# Designing a nanobody against ribosomal protein uL22c

The target is large ribosomal subunit protein uL22c from Pentapetalae: MLKKKKKNKKKEVYALGQYISMSAHKVRRVIDQIRGRSYEETLMILELMPYRACYPIFKLVYSAAANASYNRDSNKTNLIISKAEVNEGTTVKKLKPRARGRSYPIKRPTCHINIVVKDISLDK

The starting nanobody, numbered sequentially rather than by an antibody scheme, is: QVQLQESGGGSVQAGGSLRLSCVASGSIFRIFLMDWYRQAPGKQRELVAGISGKGGTDYGDFVKGRFTISRDNAKNTVYLQMDSLKPEDTAVYYCAAIIRLSSGPIEQYWGHGTQVTVSS

Predicted starting complex, target first:
């Protein structure tokens, strides 16, 4: 019986982006700007910032809010970004063929993004 | 209150080209993203390409290099130029947009789709 021990209530809904082809460092500078903001303010900020990371983060924020609206009947205007985290993922290595039969690896960093929204109408 | 209308679909031979258009109309305050998705029968809907208001783009891995998304913000229109088409590109292509209404919420809207058929 674990219902009472989980403080991560049904009030919070998350979206997880895995293996996003971007370094965690680049994502973190955007993520730090949205933590704690309202849903609508977050989307406005993401549209105005000139960083490539804003596109995948925008999609995750929107998805988390859509999940909250669909599954919890939450009003999106009452949502805040309660958690925004990025972790380094595996580095995807690719071999690039070269003359003389030699190949060499190309490293492509990945990351995982976790966005959690909370409905403030449902209390803390 | 918002309508997305696709056009430009049709049938074409492999290696050919098509240009899709989608216009958004209605009580629009702001269009954040405009995207193209596709869905073949029995398959999951998948992102083809997306574009933000600042012109940032993303493409599905399967279409990079062959398709180009662009956007005319003055006309609330998104385009998808599809070159070097293959039979596996056969699908219904849907326009989607994330839009703030003049006096309403931010929502995602979908068009009705346009059929693209690529024959070998």
């Amino acid at each position: 019986m674990l219902k009472k021990k989980k403080k991560n209530k049904k009030k919070e809904v998350y979206a997880l982006g895995q293996y996003i082809s971007m370094s965690a460092h680049k994502v973190r500078r955007v993520i730090d700007q949205i933590r704690g903001r309202s849903y609508e303010e977050t989307l406005m900020i993401l549209e105005l910032m000139p960083y490539r990371a804003c596109y995948p983060i925008f999609k995750l924020v929107y998805s988390a809010a859509a999940n909250a609206s669909y599954n919890r009947d939450s009003n999106k205007t009452n949502l805040i970004i309660s958690k925004a985290e990025v972790n380094e993922g595996t580095t995807v290595k690719k071999l690039k063929p070269r003359a003389r039969g030699r190949s060499y690896p190309i490293k492509r960093p990945t990351c995982h993004i976790n966005i959690v929204v909370k409905d403030i109408s449902l209390d803390k | 209150q918002v309508q997305l209308q696709e056009s430009g679909g049709g049938s074409v031979q492999a290696g050919g080209s098509l240009r899709l258009s989608c216009v958004a109309s209605g009580s629009i305050f702001r269009i954040f993203l405009m995207d193209w998705y596709r869905q073949a029968p029995g398959k999951q809907r998948e992102l083809v390409a997306g574009i933000s208001g600042k012109g940032g783009t993303d493409y599905g891995d399967f279409v990079k290099g062959r398709f180009t998304i662009s956007r005319d913000n003055a006309k609330n229109t998104v385009y998808l130029q599809m070159d070097s088409l293959k039979p596996e590109d056969t699908a219904v292509y849907y326009c989607a947009a994330i839009i703030r209404l003049s006096s309403g919420p931010i929502e995602q809207y979908w068009g009705h789709g346009t059929q693209v058929t690529v024959s070998s």

Every structure and every effect on binding described here comes from computer prediction, not from measurement.

## CDR1 and CDR2 along the target's Tyr55 and Phe58

What does D35Y do in CDR1, where Asp35 hydrogen-bonds to the target's Tyr55 and forms a salt bridge with its Lys59?

Result: The mutant is predicted to bind far worse, and it has no reliable docked position. Tyrosine is bulky and uncharged, so it probably cannot replace a small carboxylate that serves both partners.

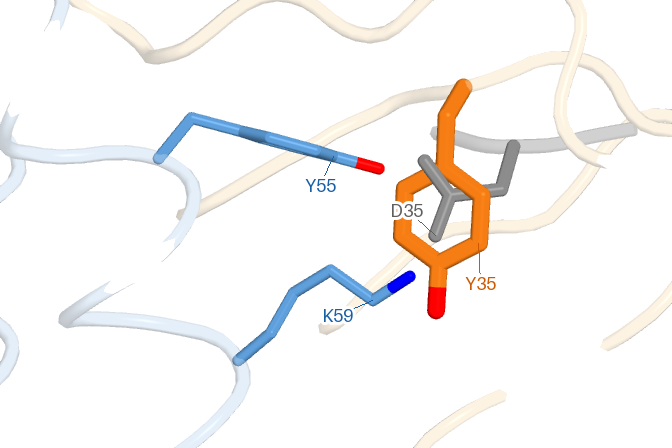
D35Y beside target Tyr55 and Lys59, with the old side chain gray, the new one orange and target residues blue. In every panel, a dashed line is a polar contact in that particular model; a bond that most other predictions lack is treated as absent in the text.

What if D35G removes that side chain, while D58S shortens a CDR2 aspartate lying against the target's Tyr55?

Result: The modelled interaction gets much weaker, again with no trustworthy placement. Losing Asp35's polar bonds is a plausible cause, though D58S may contribute.

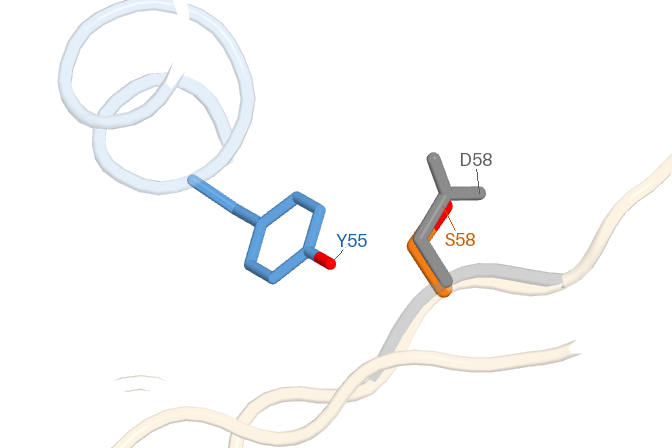
D58S near target Tyr55, with the mutant laid onto the earlier design's pose.

Binder Leu33 nestles against the target's Tyr55, Phe58 and Lys59. How does L33F fare?

Result: It comes out behind in the prediction. Phe33 keeps both aromatic partners but leaves Lys59, which binder Ile98 now touches, and binder Phe32 loses target Met44. A rigid ring may fit here less well than leucine.

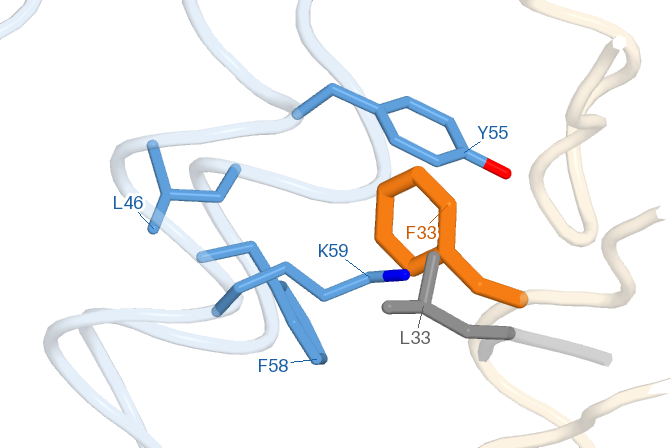
L33F among target Leu46, Tyr55, Phe58 and Lys59.

Binder Phe32 touches the target's Met44, Glu47 and Phe58, and Lys54 in CDR2 rests on its Leu48. What happens with F32W and K54W together?

Result: The pair is predicted to bind more weakly. Trp32 keeps the same partners, while Trp54 shifts to the target's loop at Met49 and Pro50. These contacts do not explain the decline or show which substitution causes it.

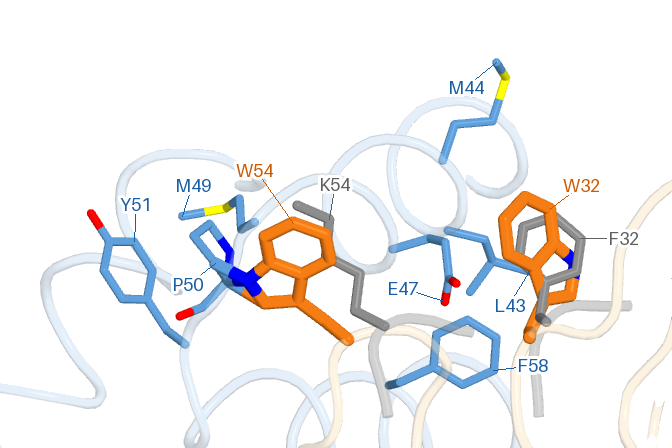
F32W and K54W near target Met44, Glu47, Met49, Pro50 and Phe58.

What about L33Q, at the leucine touching target Tyr55, Phe58 and Lys59, paired with I51L, at a CDR2 residue that only grazes Tyr55?

Result: The modelled interaction gets weaker. Gln33 loses Lys59, and Leu51 stays peripheral. Binder Leu47 now meets Tyr55, and the backbones of binder Lys54 and target Glu47 form a hydrogen bond. A polar amide may suit the aromatic patch poorly, but its effect is not isolated.

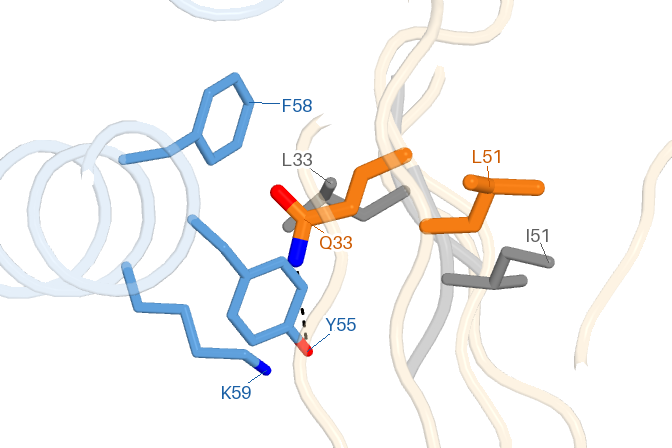
L33Q and I51L with target Tyr55, Phe58 and Lys59.

Gly53 in CDR2 just brushes the target's Glu47. What does a methyl group, through G53A, change?

Result: Predicted binding stays about the same, so the starting design remains the running best. Ala53 sits against Glu47, but this small contact apparently adds little.

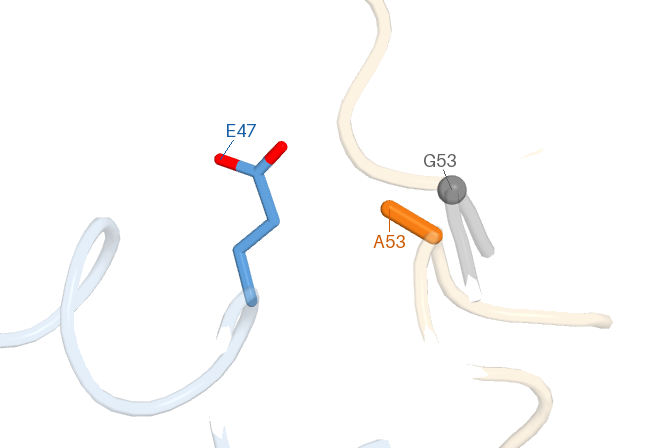
G53A next to target Glu47.

How does F32Y, at the ring touching target Met44, Glu47 and Phe58, combine with D35W, at the aspartate bonded to target Tyr55 and Lys59?

Result: This mutant comes out far behind in the prediction. Tyr32 loses Met44, Trp35 hardly reaches either partner, and the framework's Tyr37 loses its hydrogen bond to Lys59. Disrupting the polar bonds around Lys59 is the likely reason, consistent with the other Asp35 mutants.

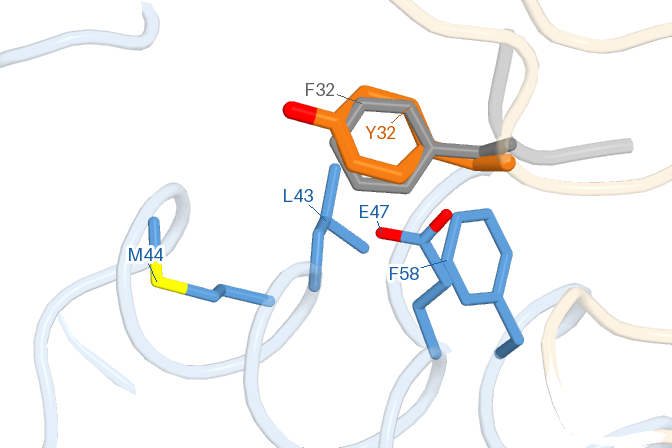
F32Y among target Leu43, Met44, Glu47 and Phe58.

Gly50 in CDR2 makes only glancing contact with the target's Tyr55. What follows from G50F?

Result: The mutant is predicted to bind much more weakly and has no dependable docked position. Glycine may leave room for Tyr55 that a phenyl ring would take up.

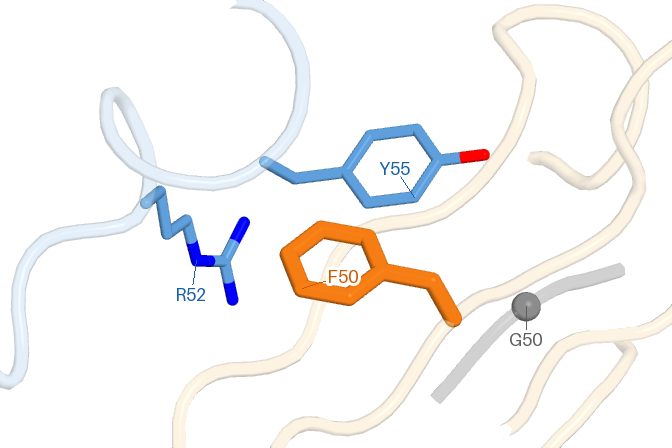
G50F near target Arg52 and Tyr55.

What if F32L replaces the ring against target Met44, Glu47 and Phe58, while I51V trims the residue grazing target Tyr55?

Result: The pair is predicted to bind better and becomes the running best. Leu32 keeps the same partners, Val51 remains peripheral, and binder Lys54 gains the target's Met49 and Pro50. Smaller side chains may let the loops settle closer, though neither substitution can be credited alone.

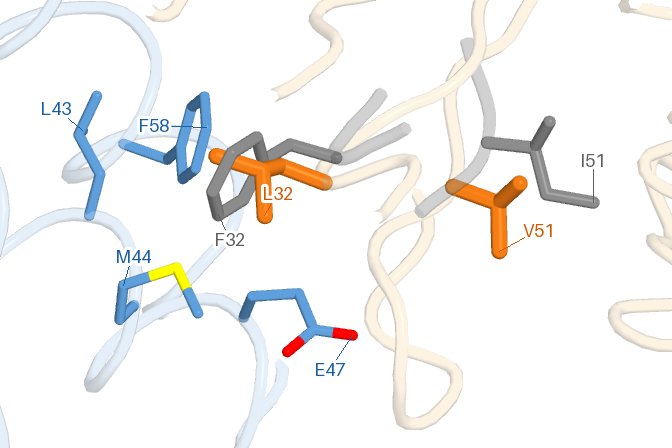
F32L and I51V with target Leu43, Met44, Glu47 and Phe58.

## CDR3 near the target's Tyr62 and CDR2 near its Arg52

Gln108 in CDR3 lies against the target's Tyr62 and hydrogen-bonds to it through the backbone. What does Q108E do?

Result: The modelled interaction is essentially unchanged, and Gln108 stays. Glu108 largely lets go of Tyr62, while binder Arg100 forms a salt bridge with target Glu40, which may offset the loss.

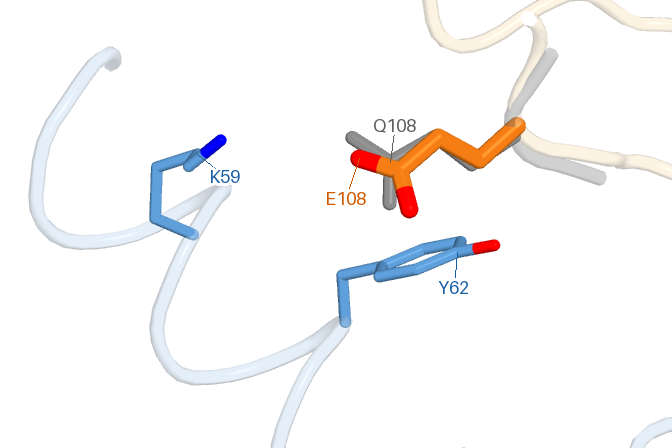
Q108E beside target Lys59 and Tyr62.

Binder Gly56 skims the target's Tyr51, Arg52 and Tyr55, and binder Glu107 now only skims its Tyr62 and Lys76. How do G56E and E107N fare?

Result: Together they are predicted to bind far worse. Glu56 lies against Arg52 without forming a salt bridge, and Asn107 loses Lys76. Binder Tyr37 loses its bond to Lys59, and Lys54 leaves Met49 and Pro50. This wider disturbance may be responsible, and either substitution could cause it.

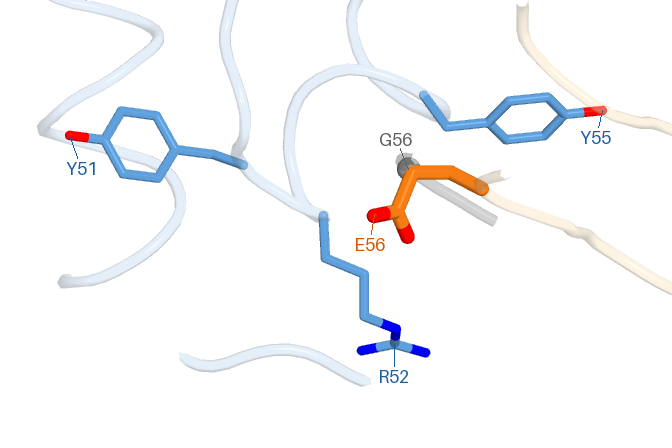
G56E near target Tyr51, Arg52 and Tyr55.

What happens when L32I reshapes the side chain against target Met44, Glu47 and Phe58, and S52F enlarges a CDR2 serine that scarcely reaches target Tyr55?

Result: The modelled interaction gets stronger, making this the running best. Phe52 packs against the target's helical residues Leu46, Glu47, Cys54, Tyr55 and Phe58, and binder Asp58 gains a salt bridge with Arg52. Ile32 gives up Met44, and binder Lys54 draws back from Leu48, Met49 and Pro50. The ring probably fills a largely hydrophobic hollow, although its effect is not separated from that of L32I.

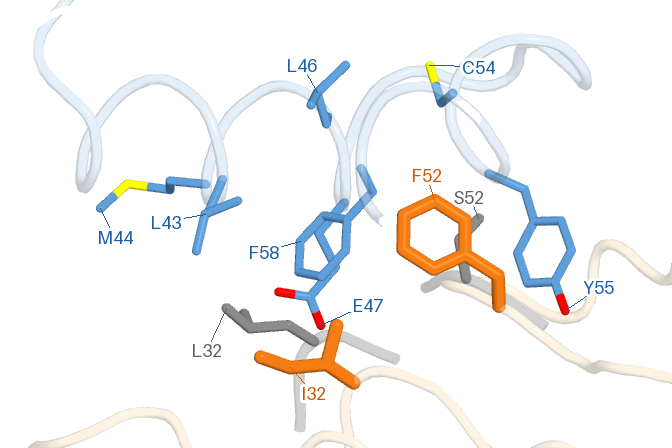
L32I and S52F among target Leu46, Glu47, Cys54, Tyr55 and Phe58.

Binder Gly56 now has no consistent contact with the target. What does G56M do?

Result: It is predicted to bind more tightly and joins the running best. Met56 lies against the target's Tyr51 and Arg52. Its flexible, nonpolar chain likely suits the tyrosine ring and the hydrocarbon stretch of the arginine.

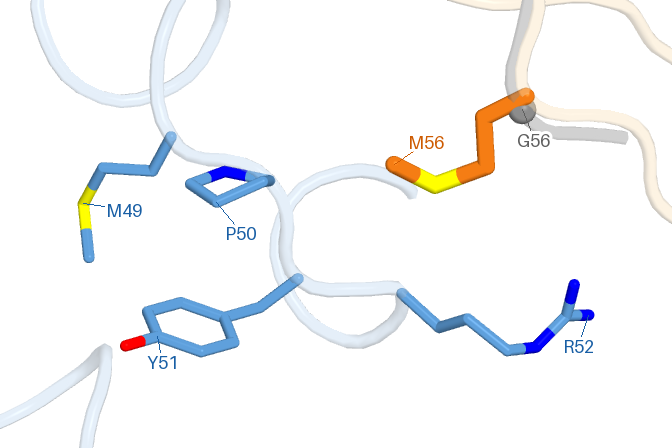
G56M beside target Met49, Pro50, Tyr51 and Arg52.

## CDR2 and CDR1 around the target's Glu47 and Tyr55

Binder Gly50 grazes target Tyr55, while Phe52 touches target Leu46, Glu47, Cys54, Tyr55 and Phe58. How do G50S and F52W fare together?

Result: The prediction puts them far behind. Ser50 touches and hydrogen-bonds to Tyr55, but Trp52 loses Leu46 and Glu47, and binder Asp58 comes off Tyr55. The indole may be too large for the hollow, or even serine may crowd position 50.

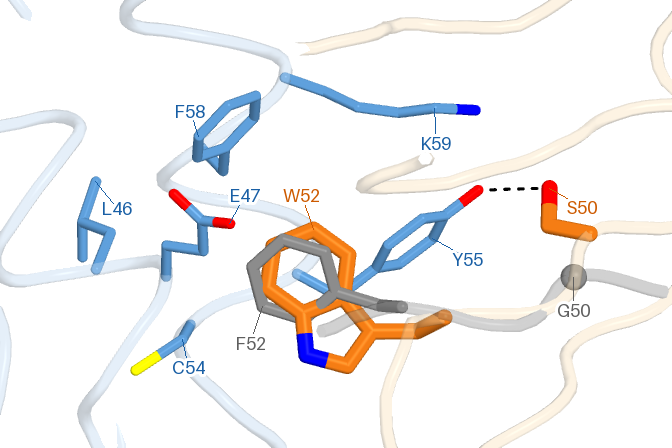
G50S and F52W among target Leu46, Glu47, Cys54, Tyr55 and Phe58.

Binder Leu33 still touches the target's Tyr55, Phe58 and Lys59. What does L33F do now that Ile32 and Phe52 are in place?

Result: The modelled interaction gets much weaker. Phe33 keeps the same partners and binder Met56 gains target Pro50, so lost contacts are no explanation. Crowding by the ring would fit both L33F mutants.

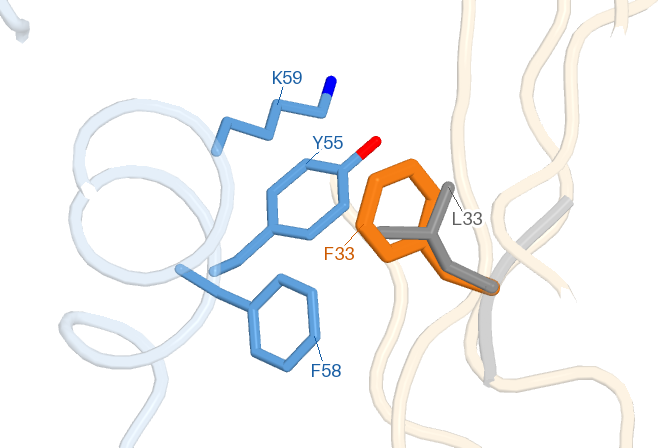
L33F against target Tyr55, Phe58 and Lys59.

Binder Lys54 and Glu107 now only brush the target, at Leu48 and Tyr62 respectively. What do K54N and E107R bring?

Result: The mutant is predicted to bind far more weakly. Asn54 hydrogen-bonds to the backbone of target Met49 and Arg107 stays marginal, while binder Leu33 loses Lys59 and Met56 loses Tyr51. The new bond may pull CDR2 out of place, or the arginine may be unwelcome near the target's lysines.

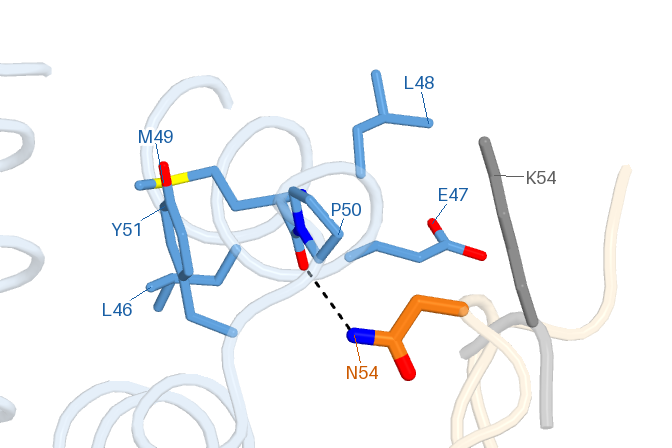
K54N near target Leu48, Met49, Pro50 and Tyr51.

What if L33V shortens the leucine against target Tyr55, Phe58 and Lys59, and E107D shortens the glutamate brushing target Tyr62?

Result: Predicted binding holds about level, and neither substitution is kept. Val33 retains only Phe58, while Asp107 lightly touches Tyr62 and Lys76. Position 33 seems to tolerate a smaller aliphatic residue, at least in this pairing, so its Lys59 contact may be dispensable.

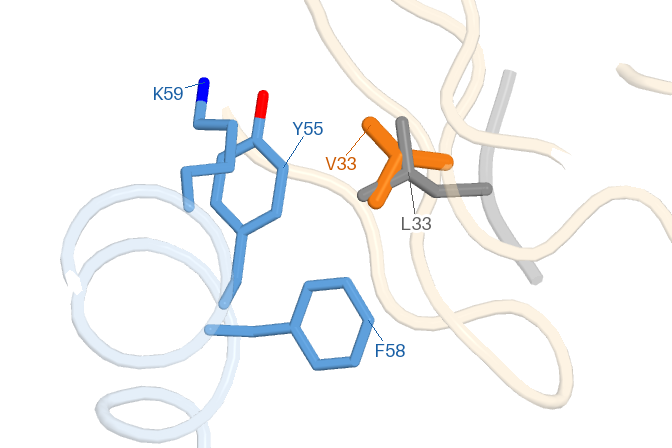
L33V with target Tyr55, Phe58 and Lys59.

Binder Gly53 still brushes the target's Glu47. How does G53A fare with Phe52 as its neighbour?

Result: It is predicted to bind worse. Ala53 hardly touches Glu47. Binder Lys54 gains Leu48 and Met56 gains Pro50, but Ile106 in CDR3 loses Leu43. Since G53A was neutral earlier, the remodelled loop may depend more on glycine's flexibility.

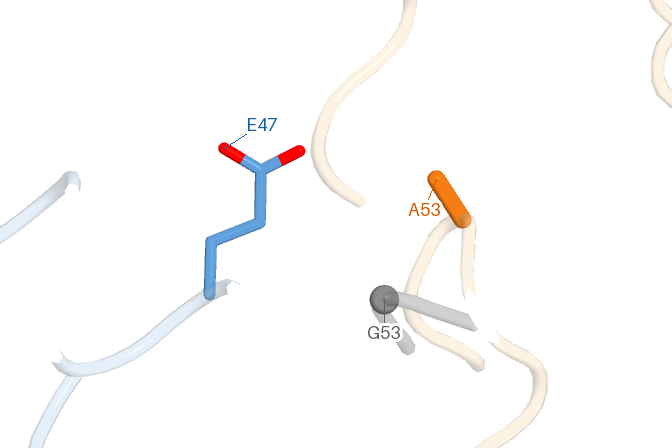
G53A beside target Glu47.

## The whole interface

The best design overall carries F32I, I51V, S52F and G56M. It has a confidently modelled interface and is predicted to bind far better than the starting nanobody.

Its sequence is: QVQLQESGGGSVQAGGSLRLSCVASGSIFRIILMDWYRQAPGKQRELVAGVFGKGMTDYGDFVKGRFTISRDNAKNTVYLQMDSLKPEDTAVYYCAAIIRLSSGPIEQYWGHGTQVTVSS

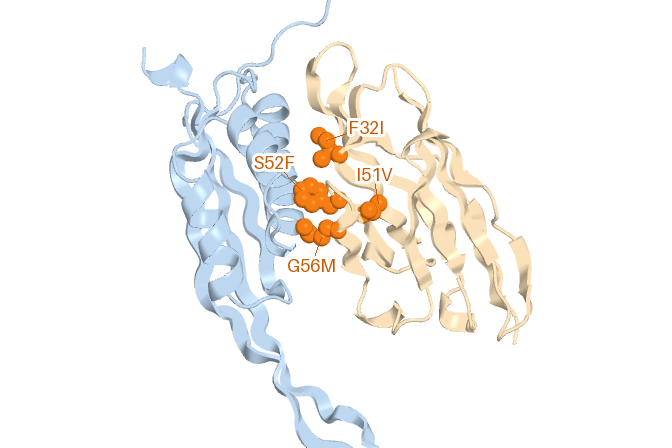
The final complex, with the target pale blue, the binder pale orange and side chains that differ from the start as orange spheres.

The predictions favor a binder that covers the target's Tyr55 and Phe58 with well-fitted nonpolar side chains and engages the surrounding charges. On the binder, that means phenylalanine at 52, a compact aliphatic residue at 32 and 33, and methionine at 56 against target Tyr51 and Arg52. In CDR3, Ile98, Ile106 and Gln108 gather around target Tyr62, with the isoleucines also reaching Phe58 and Leu43.

Among the polar contacts, the clearest predicted preference is for Asp35, which bonds to target Tyr55 and shares Lys59 with binder Tyr37. Binder Arg30 pairs with target Glu47, while Asp58 and the backbone of Thr57 hold target Arg52.

The predictions argue against replacing Asp35, putting phenylalanine at 33, or giving up the glycines at 50 and, in the final loop, 53. More tentatively, because these changes come only in pairs, they disfavor tryptophan at 52, larger aromatics at 32, replacing Lys54 and removing the negative charge at 107. An added contact or hydrogen bond appears to help only when the rest of the interface can accommodate it.